A binder for the ABM domain-containing protein from Shewanella has to satisfy a chemically mixed surface. Nonpolar side chains from helices and strands lie beside acidic residues and an exposed stretch of strand backbone, so covering the greasy parts also means finding partners for the polar groups nearby.

Target sequence: MGQLWINAGLVTEAGLDTDEVRLALHTLAASTVKEAGCIKFEVLQHQDNPSRFTLWEHWVSSDALSAHFEAEHTLAYLARNLTKVTYIENLTMVTNEEK

Starting design, an 87-residue minibinder: MSAIEELEELLEELARTEDEEEGRRIARKIRRLLRQNVKSPSARRLFSSLRAFIRRNGGPYKRIQNQIESFFYYLAAIHGGNFRLYQ

Computed backbone of the complex, before any changes:
Amino acid sequence: MGQLWINAGLVTEAGLDTDEVRLALHTLAASTVKEAGCIKFEVLQHQDNPSRFTLWEHWVSSDALSAHFEAEHTLAYLARNLTKVTYIENLTMVTNEEK
Amino acid sequence: MSAIEELEELLEELARTEDEEEGRRIARKIRRLLRQNVKSPSARRLFSSLRAFIRRNGGPYKRIQNQIESFFYYLAAIHGGNFRLYQ
């Protein structure tokens, strides 16, 4: 039913070039923001460990997220095995809830 | 057939498949099965079975397995709370 706010942690696989990963994630984000169900998809790199990245994601629904995992740009990125997931957090927006 | 038995059959088929397009088709079935069963009482066992398969099967199909595994982690977080792999 509701929208999804997701914070996902990624780490560069051992021995890989972090600059390559950064560029690949940038390309993934550029494609992902064009998805009809994507409200926000941003890539942030950790200053204390540049091999680590955080994705800040906002989706209209869980169906939109499922569609993202069927999109060619997503499948192509994942097929490269550049990063692995370290955490995924499902979040709620802090708002003045009406009704 | 239980969701666990169905998953194991699909994973065995994936491991034997030499054609990339067929492997992608099998992976889509696995992702659908995961989505359909993420809230079921057997979800934990289903997740454990998937992790065990991934650890056994490196090599040329690792690219397809990551597409399944990453989707699984997102589903688990959405339906089971926050998810951290620092264990």
């Amino acid at each position: 039913m509701g929208q999804l706010w997701i914070n996902a942690g990624l780490v560069t696989e051992a021995g890989l070039d972090t600059d390559e990963v950064r560029l690949a994630l940038h390309t993934l984000a550029a494609s992902t923001v064009k998805e009809a169900g994507c409200i926000k998809f941003e890539v942030l790199q950790h200053q204390d460990n540049p091999s680590r990245f955080t994705l800040w994601e906002h989706w209209v629904s869980s169906d939109a997220l499922s569609a993202h995992f069927e999109a060619e740009h997503t499948l192509a990125y994942l097929a490269r095995n550049l990063t692995k997931v370290t955490y995924i957090e499902n979040l709620t927006m802090v708002t003045n809830e009406e009704k | 057939m239980s969701a666990i038995e169905e998953l194991e059959e699909l994973l065995e088929e994936l491991a034997r498949t030499e054609d990339e397009e067929e492997g992608r088709r099998i992976a889509r079935k696995i992702r659908r099965l995961l989505r359909q069963n993420v809230k079921s009482p057997s979800a934990r066992r289903l997740f454990s079975s998937l992790r065990a398969f991934i650890r056994r099967n490196g090599g040329p199909y690792k690219r397809i397995q990551n597409q399944i595994e990453s989707f699984f982690y997102y589903l688990a977080a959405i339906h089971g709370g926050n998810f951290r792999l620092y264990q």

All structures and outcomes here are model predictions, and none comes from an experiment.

The starting design meets the target mainly through its fourth helix and the loop that follows, whose backbone pairs with the target's strand at T86 and I88. Its second helix adds salt bridges. Mutations always refer to the binder, and each variant is made from and compared with the working design, the best so far.

## Variant 1: R31→N + Y74→R

Relative to the starting design, R31→N + Y74→R is predicted to disfavor complex formation. In helix 4, Y74 lies against the target's I6, L65, F69 and I88, and both touches and hydrogen-bonds to its E57. Arginine gives this up for a salt bridge with the target's E70, the former partner of R31 in helix 2, while N31 makes no lasting contact.

The binder shifts, gaining polar contacts elsewhere but losing those with the target's L75. The lost aromatic packing is a plausible cost, though the two mutations cannot be separated.

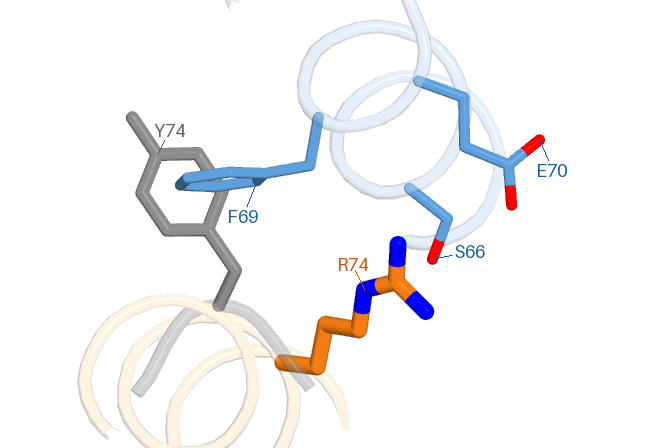
Y74→R near the target's S66, F69 and E70, with the old binder laid onto the new pose, the old side chain in gray, the new one in orange and target residues in blue. Only one of the repeated predictions is pictured each time, with dashes for its possible hydrogen bonds; the discussion ignores those that don't recur across predictions.

## Variant 2: A77→M

The A77→M variant shows much poorer predicted binding. A77, in helix 4, rests against the target's I88, and with methionine the model cannot place the binder with confidence. The likely reason is that the helix passes too close to the target's strand to admit a long side chain.

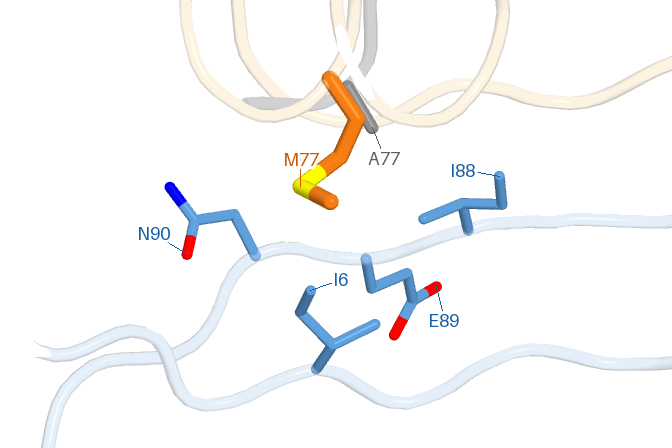
A77→M with the target's I6, I88, E89 and N90.

## Variant 3: R63→A + A77→L

For R63→A + A77→L, the prediction is sharply reduced binding. No reliable pose remains. Alanine removes most of the helix 4 side chain that touches the target's A79, and leucine adds bulk facing its I88. Crowding at position 77 would agree with the methionine result, but either mutation could contribute.

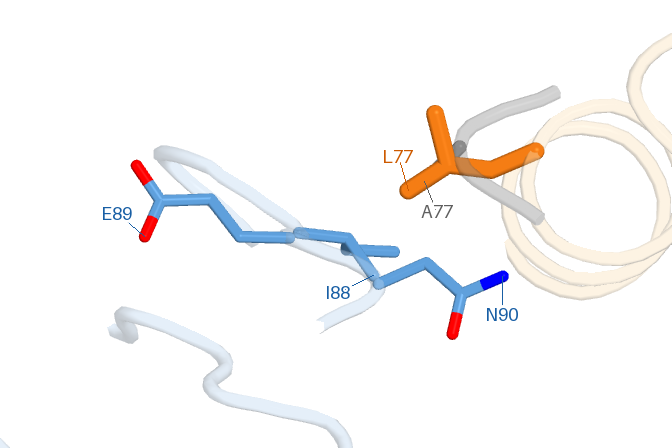
A77→L beside the target's I88, E89 and N90.

## Variant 4: R28→L + I78→V

When R28→L + I78→V is introduced, modelled binding is greatly weakened. R28, in helix 2, only grazes the target's E70, whereas I78, in helix 4, sits against its L4 and L65. Valine may be too short to fill that nonpolar space, and leucine removes a positive charge near an acid. The variant has no dependable pose to help distinguish these explanations.

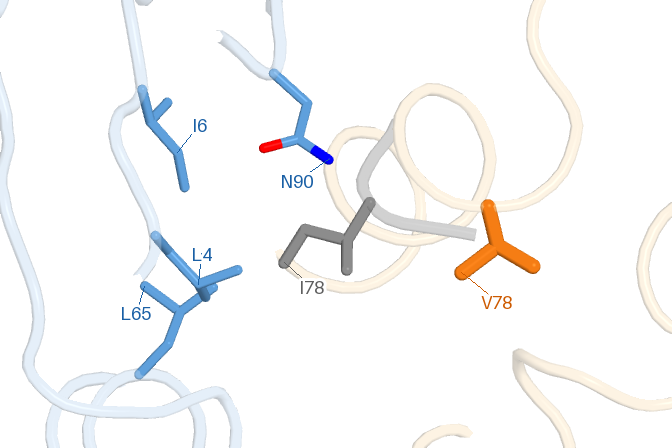
I78→V, laid onto the earlier design's pose, with the target's L4, I6, L65 and N90.

## Variant 5: Q67→F

Q67→F is expected to make the binder far less sticky toward the target. In helix 4, Q67 lies along the target's L75 and L78 and hydrogen-bonds to the backbone of that L75. With phenylalanine, the binder's placement becomes uncertain. A ring might seem suited to neighboring leucines, but it cannot make that bond and may be too broad for the space.

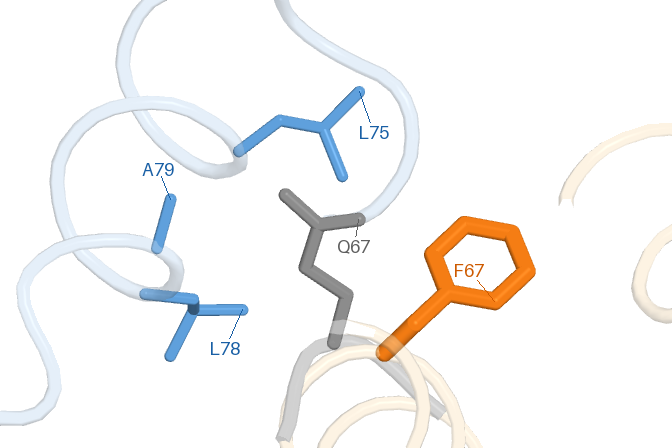
Q67→F near the target's L75, L78 and A79.

## Variant 6: Y74→H

Relative to the working design, Y74→H seems to disfavor complex formation strongly in the model. No convincing pose emerges. Histidine keeps a ring but is smaller and more polar, so it probably cannot both cover the patch around the target's I6, L65 and F69 and reach its E57, as tyrosine does.

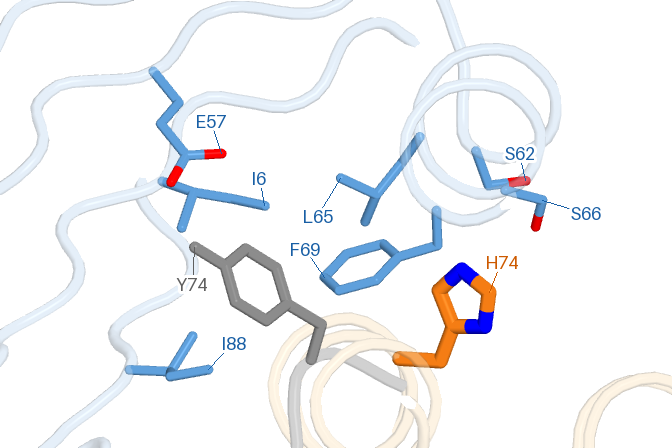
Y74→H, laid onto the earlier design's pose, among target residues including I6, E57, L65, F69 and I88.

## Variant 7: Q67→R + L85→V

The Q67→R + L85→V variant shows far poorer computed binding. Its position on the target is unresolved. Arginine can donate hydrogen bonds, but it is longer than glutamine and brings a charge up to the target's L75 and L78. In the binder's loop, L85 contacts the target's V85 and T86 and pairs with the latter's backbone. Valine keeps the backbone groups but has less reach, so both mutations are suspects.

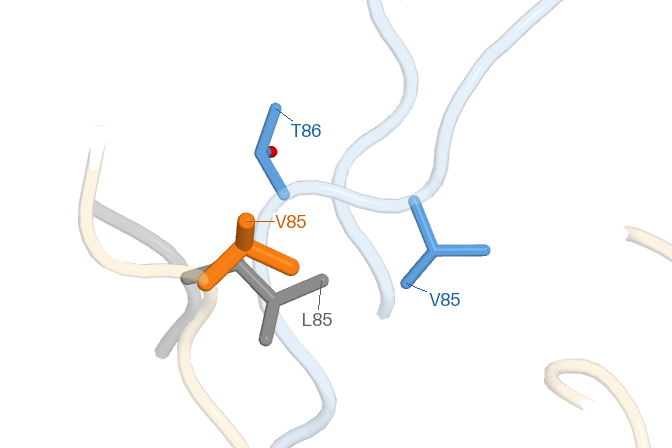
L85→V alongside the target's V85 and T86.

## Variant 8: F71→D + Y74→K

The predicted call on F71→D + Y74→K is a large reduction in binding. F71, in helix 4, leans on the target's S66 and F69, and Y74 covers the adjoining nonpolar patch. With both rings replaced, the model settles on no trustworthy complex. Burying charged groups here would cost them their water while also sacrificing aromatic packing, which probably explains the loss.

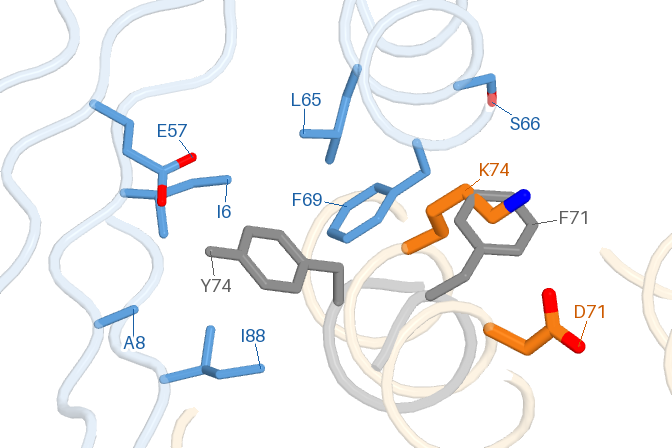
F71→D + Y74→K with target residues including I6, E57, L65, S66, F69 and I88.

## Variant 9: Y86→T

With Y86→T in the working design, predicted binding is essentially unchanged. Y86, near the end of the binder's loop, touches the target's T86. Threonine has no persistent contact, while the binder's S70 picks up one with the target's F69. The ring appears dispensable, but replacing it offers no advantage, and the starting design stays in place.

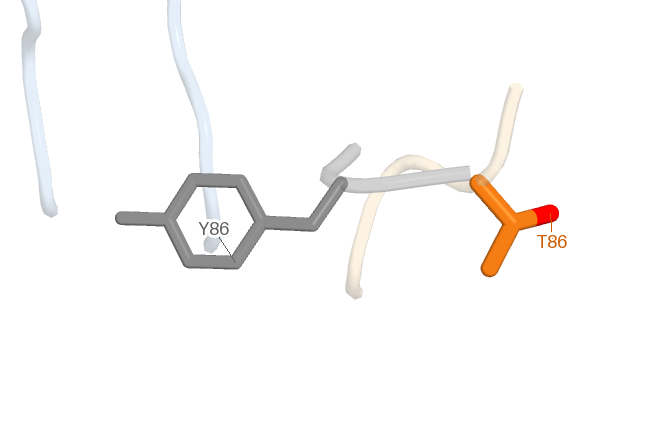
Y86→T with the old binder laid onto the new pose and no target residue close enough to be drawn.

## Variant 10: R35→T

R35→T renders the binder less sticky in the prediction. R35 reaches from helix 2 to a salt bridge with the target's D63, whereas the short, neutral threonine finds no regular partner. The binder's R24 gains a salt bridge with the target's E72, but its F71 loses touch with the target's S66, among other small rearrangements. A long, positive side chain seems to suit this acidic rim better.

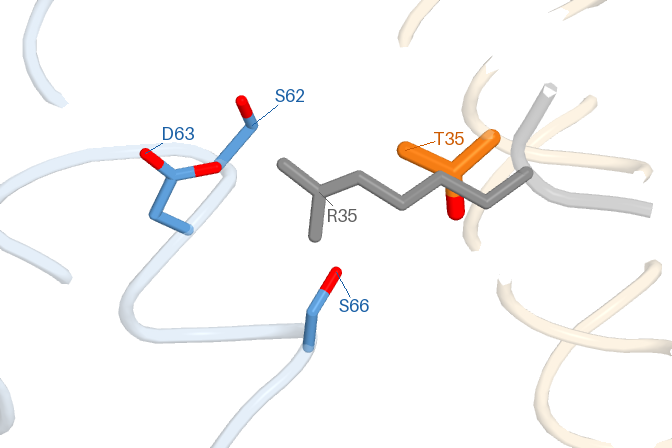
R35→T near the target's S62, D63 and S66.

## Variant 11: F71→W

Compared with the working design, F71→W is modelled as strongly disfavoring complex formation. Phenylalanine fits against the target's S66 and F69, but tryptophan yields no credible pose. Aromatic character alone is apparently insufficient, and the wider double ring may not fit between the two helices.

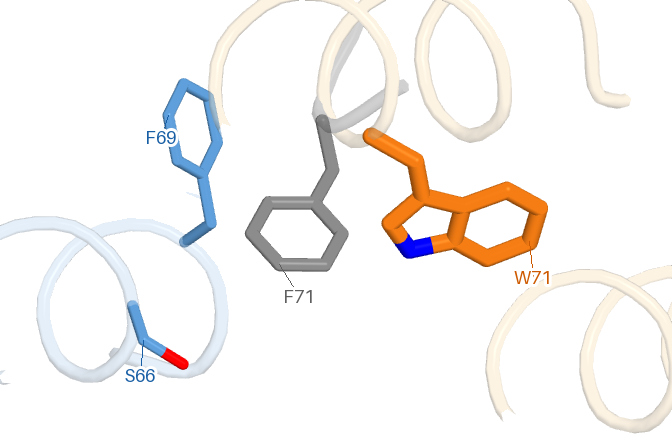
F71→W beside the target's S66 and F69.

## Variant 12: R31→N + F71→I

The R31→N + F71→I variant shows much poorer binding in the model. The binder again cannot be placed reliably. Asparagine lacks the charge for R31's salt bridge with the target's E70, and isoleucine puts a branched side chain where a flat ring meets the target's F69. Neither mutation is tested alone, so their shares are unknown.

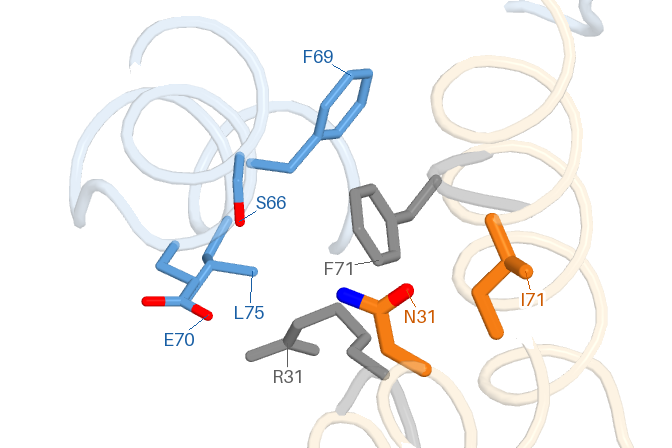
R31→N + F71→I with the target's S66, F69, E70 and L75.

## Variant 13: F71→Y

For F71→Y, the prediction is enhanced binding. Tyrosine preserves phenylalanine's contacts with the target's S66 and F69 and adds a hydrogen bond to that serine. The likely advantage is that the ring keeps its shape while its new hydroxyl finds a polar partner, a combination that aspartate, tryptophan and isoleucine do not offer. This variant becomes the working design, and Y71 is carried forward.

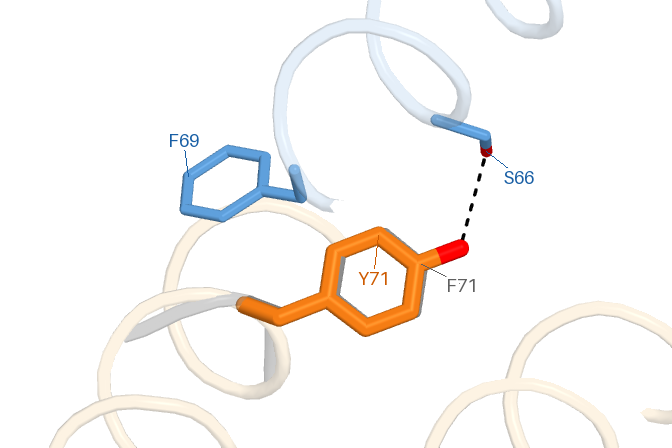
F71→Y with the target's S66 and F69.

## Variant 14: R28→F

When R28→F is introduced into the new working design, computed binding is weakened. Where arginine just brushes the target's E70, phenylalanine rests against it. The backbone bond between the binder's F83 and the target's I88, present at the start but not steady in the working design, also returns. These gains do not explain the decline, though trading a positive charge for a ring beside an acid may be unfavorable.

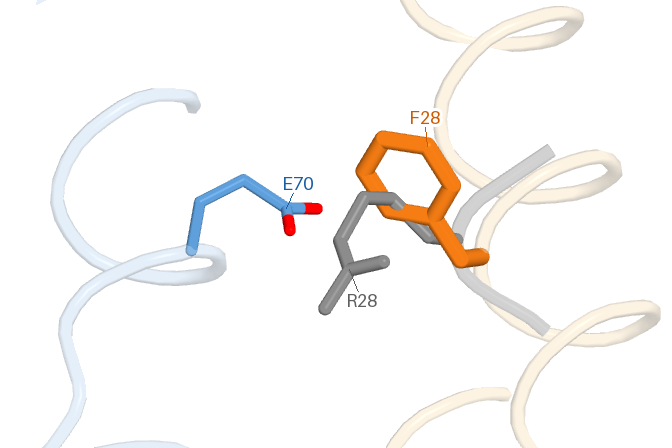
R28→F next to the target's E70.

## Variant 15: R28→F + Y74→W

R28→F + Y74→W is predicted to leave the binder far less sticky. No well-defined pose survives. Since R28→F alone keeps its pose and costs less, tryptophan is the likely source of the extra damage. It is bulkier than tyrosine for the space by the target's I6, L65 and F69, and it lacks the hydroxyl that meets the target's E57.

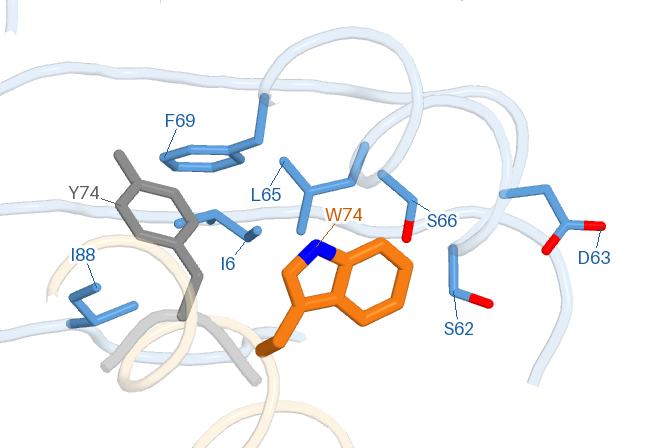
Y74→W, laid onto the earlier design's pose, with target residues including I6, L65, S66, F69 and I88.

## Variant 16: R35→F

Relative to the working design, R35→F is expected to disfavor complex formation strongly. By now R35 only skims the target's S66 and E70, with no steady salt bridge, and phenylalanine similarly skims its D63 and S66. The binder's F83 regains its backbone bond. These contacts do not account for so large a loss, but together with the threonine result they suggest that positive charge is useful here even without a fixed partner.

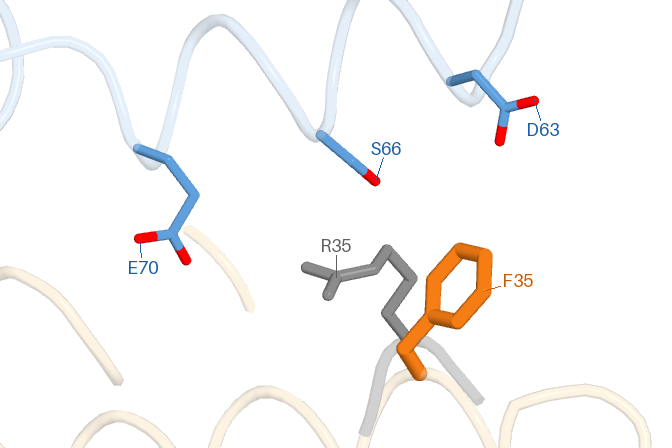
R35→F near the target's D63, S66 and E70.

## Variant 17: R28→F + R35→F

The R28→F + R35→F variant shows far poorer predicted binding. Both rings make closer contact than the arginines they replace, F28 with the target's E70 and F35 with its S66. Each mutation is already unfavorable alone, and together they strip two positive charges from a helix facing acidic residues. Extra contact apparently does not make up for that.

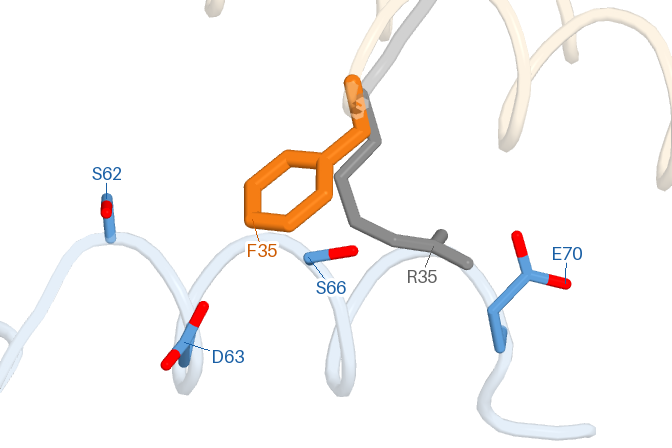
R35→F with the target's S62, D63, S66 and E70.

## Variant 18: R28→F + Q36→H

The computed call on R28→F + Q36→H is greatly reduced binding. F28 again lies against the target's E70, while position 36, in helix 2, has no sustained contact as either glutamine or histidine. The loss exceeds that of R28→F alone, which implicates histidine in this background, but the contacts offer no reason.

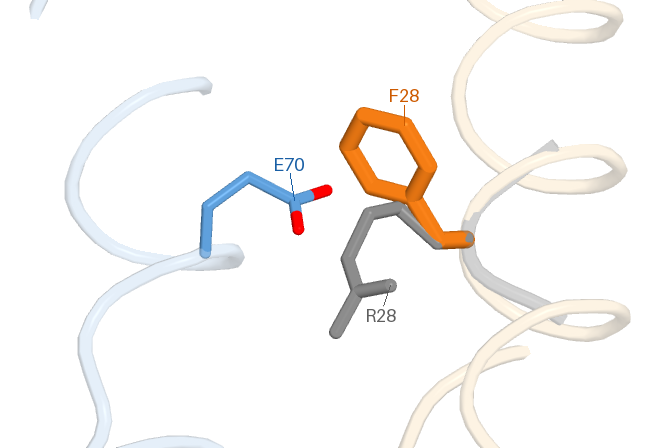
R28→F beside the target's E70.

## Variant 19: R28→F + S70→A

When R28→F + S70→A is introduced, predicted binding is improved. F28 meets the target's E70 and the binder's F83 recovers its backbone bond, both as with R28→F alone. In helix 4, alanine keeps serine's contact with the target's L78.

Because R28→F alone is unfavorable, the comparison points to S70→A. Alanine removes a hydroxyl from a nonpolar contact and generally favors a helix more than serine does. It is untested without F28, so the two may depend on each other. Both mutations are kept.

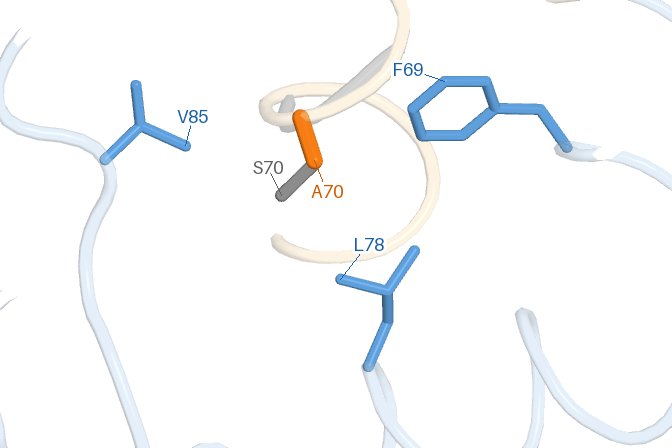
S70→A with the target's F69, L78 and V85.

## The resulting design

The best design overall carries R28→F + S70→A + F71→Y. It has a confidently modelled interface and is predicted to bind far better than the starting design.

Final sequence: MSAIEELEELLEELARTEDEEEGRRIAFKIRRLLRQNVKSPSARRLFSSLRAFIRRNGGPYKRIQNQIEAYFYYLAAIHGGNFRLYQ

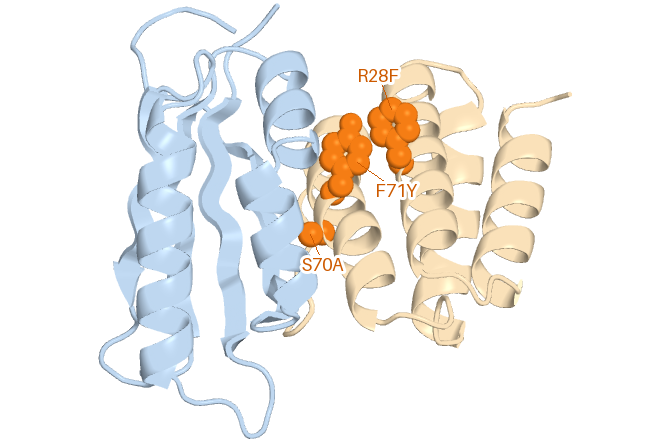
The whole final complex, with the target in pale blue, the binder in pale orange and the side chains that differ from the start as orange spheres.

## What this target wants

The predictions favor a closely fitted helix 4. Tyrosine at binder position 74 covers the target's I6, L65, F69 and I88 and bonds to its E57, while tyrosine at 71 joins ring packing with a bond to the target's S66. Alanine is favored at 77, facing the target's I88, and at 70, facing its L78, at least alongside F28. Glutamine at 67 suits the backbone of the target's L75. Isoleucine at 78 is worth retaining, although it is only changed in combination.

Beyond that helix, the modelled interface uses backbone pairing from the binder's F83 and L85 and a salt bridge from its R84 to the target's E89, while the ring at binder position 86 appears optional. At the acidic rim, the predictions favor arginine at 35 and, less certainly, at 31. F28 has no demonstrated benefit of its own.

The changes to avoid, according to the predictions, are added bulk at 77, tryptophan or charged groups at 71 and 74, histidine at 74, and phenylalanine at 35 or 67. What they favor at the core is a side chain that fills the available space without crowding it and brings a polar group where the target offers a partner.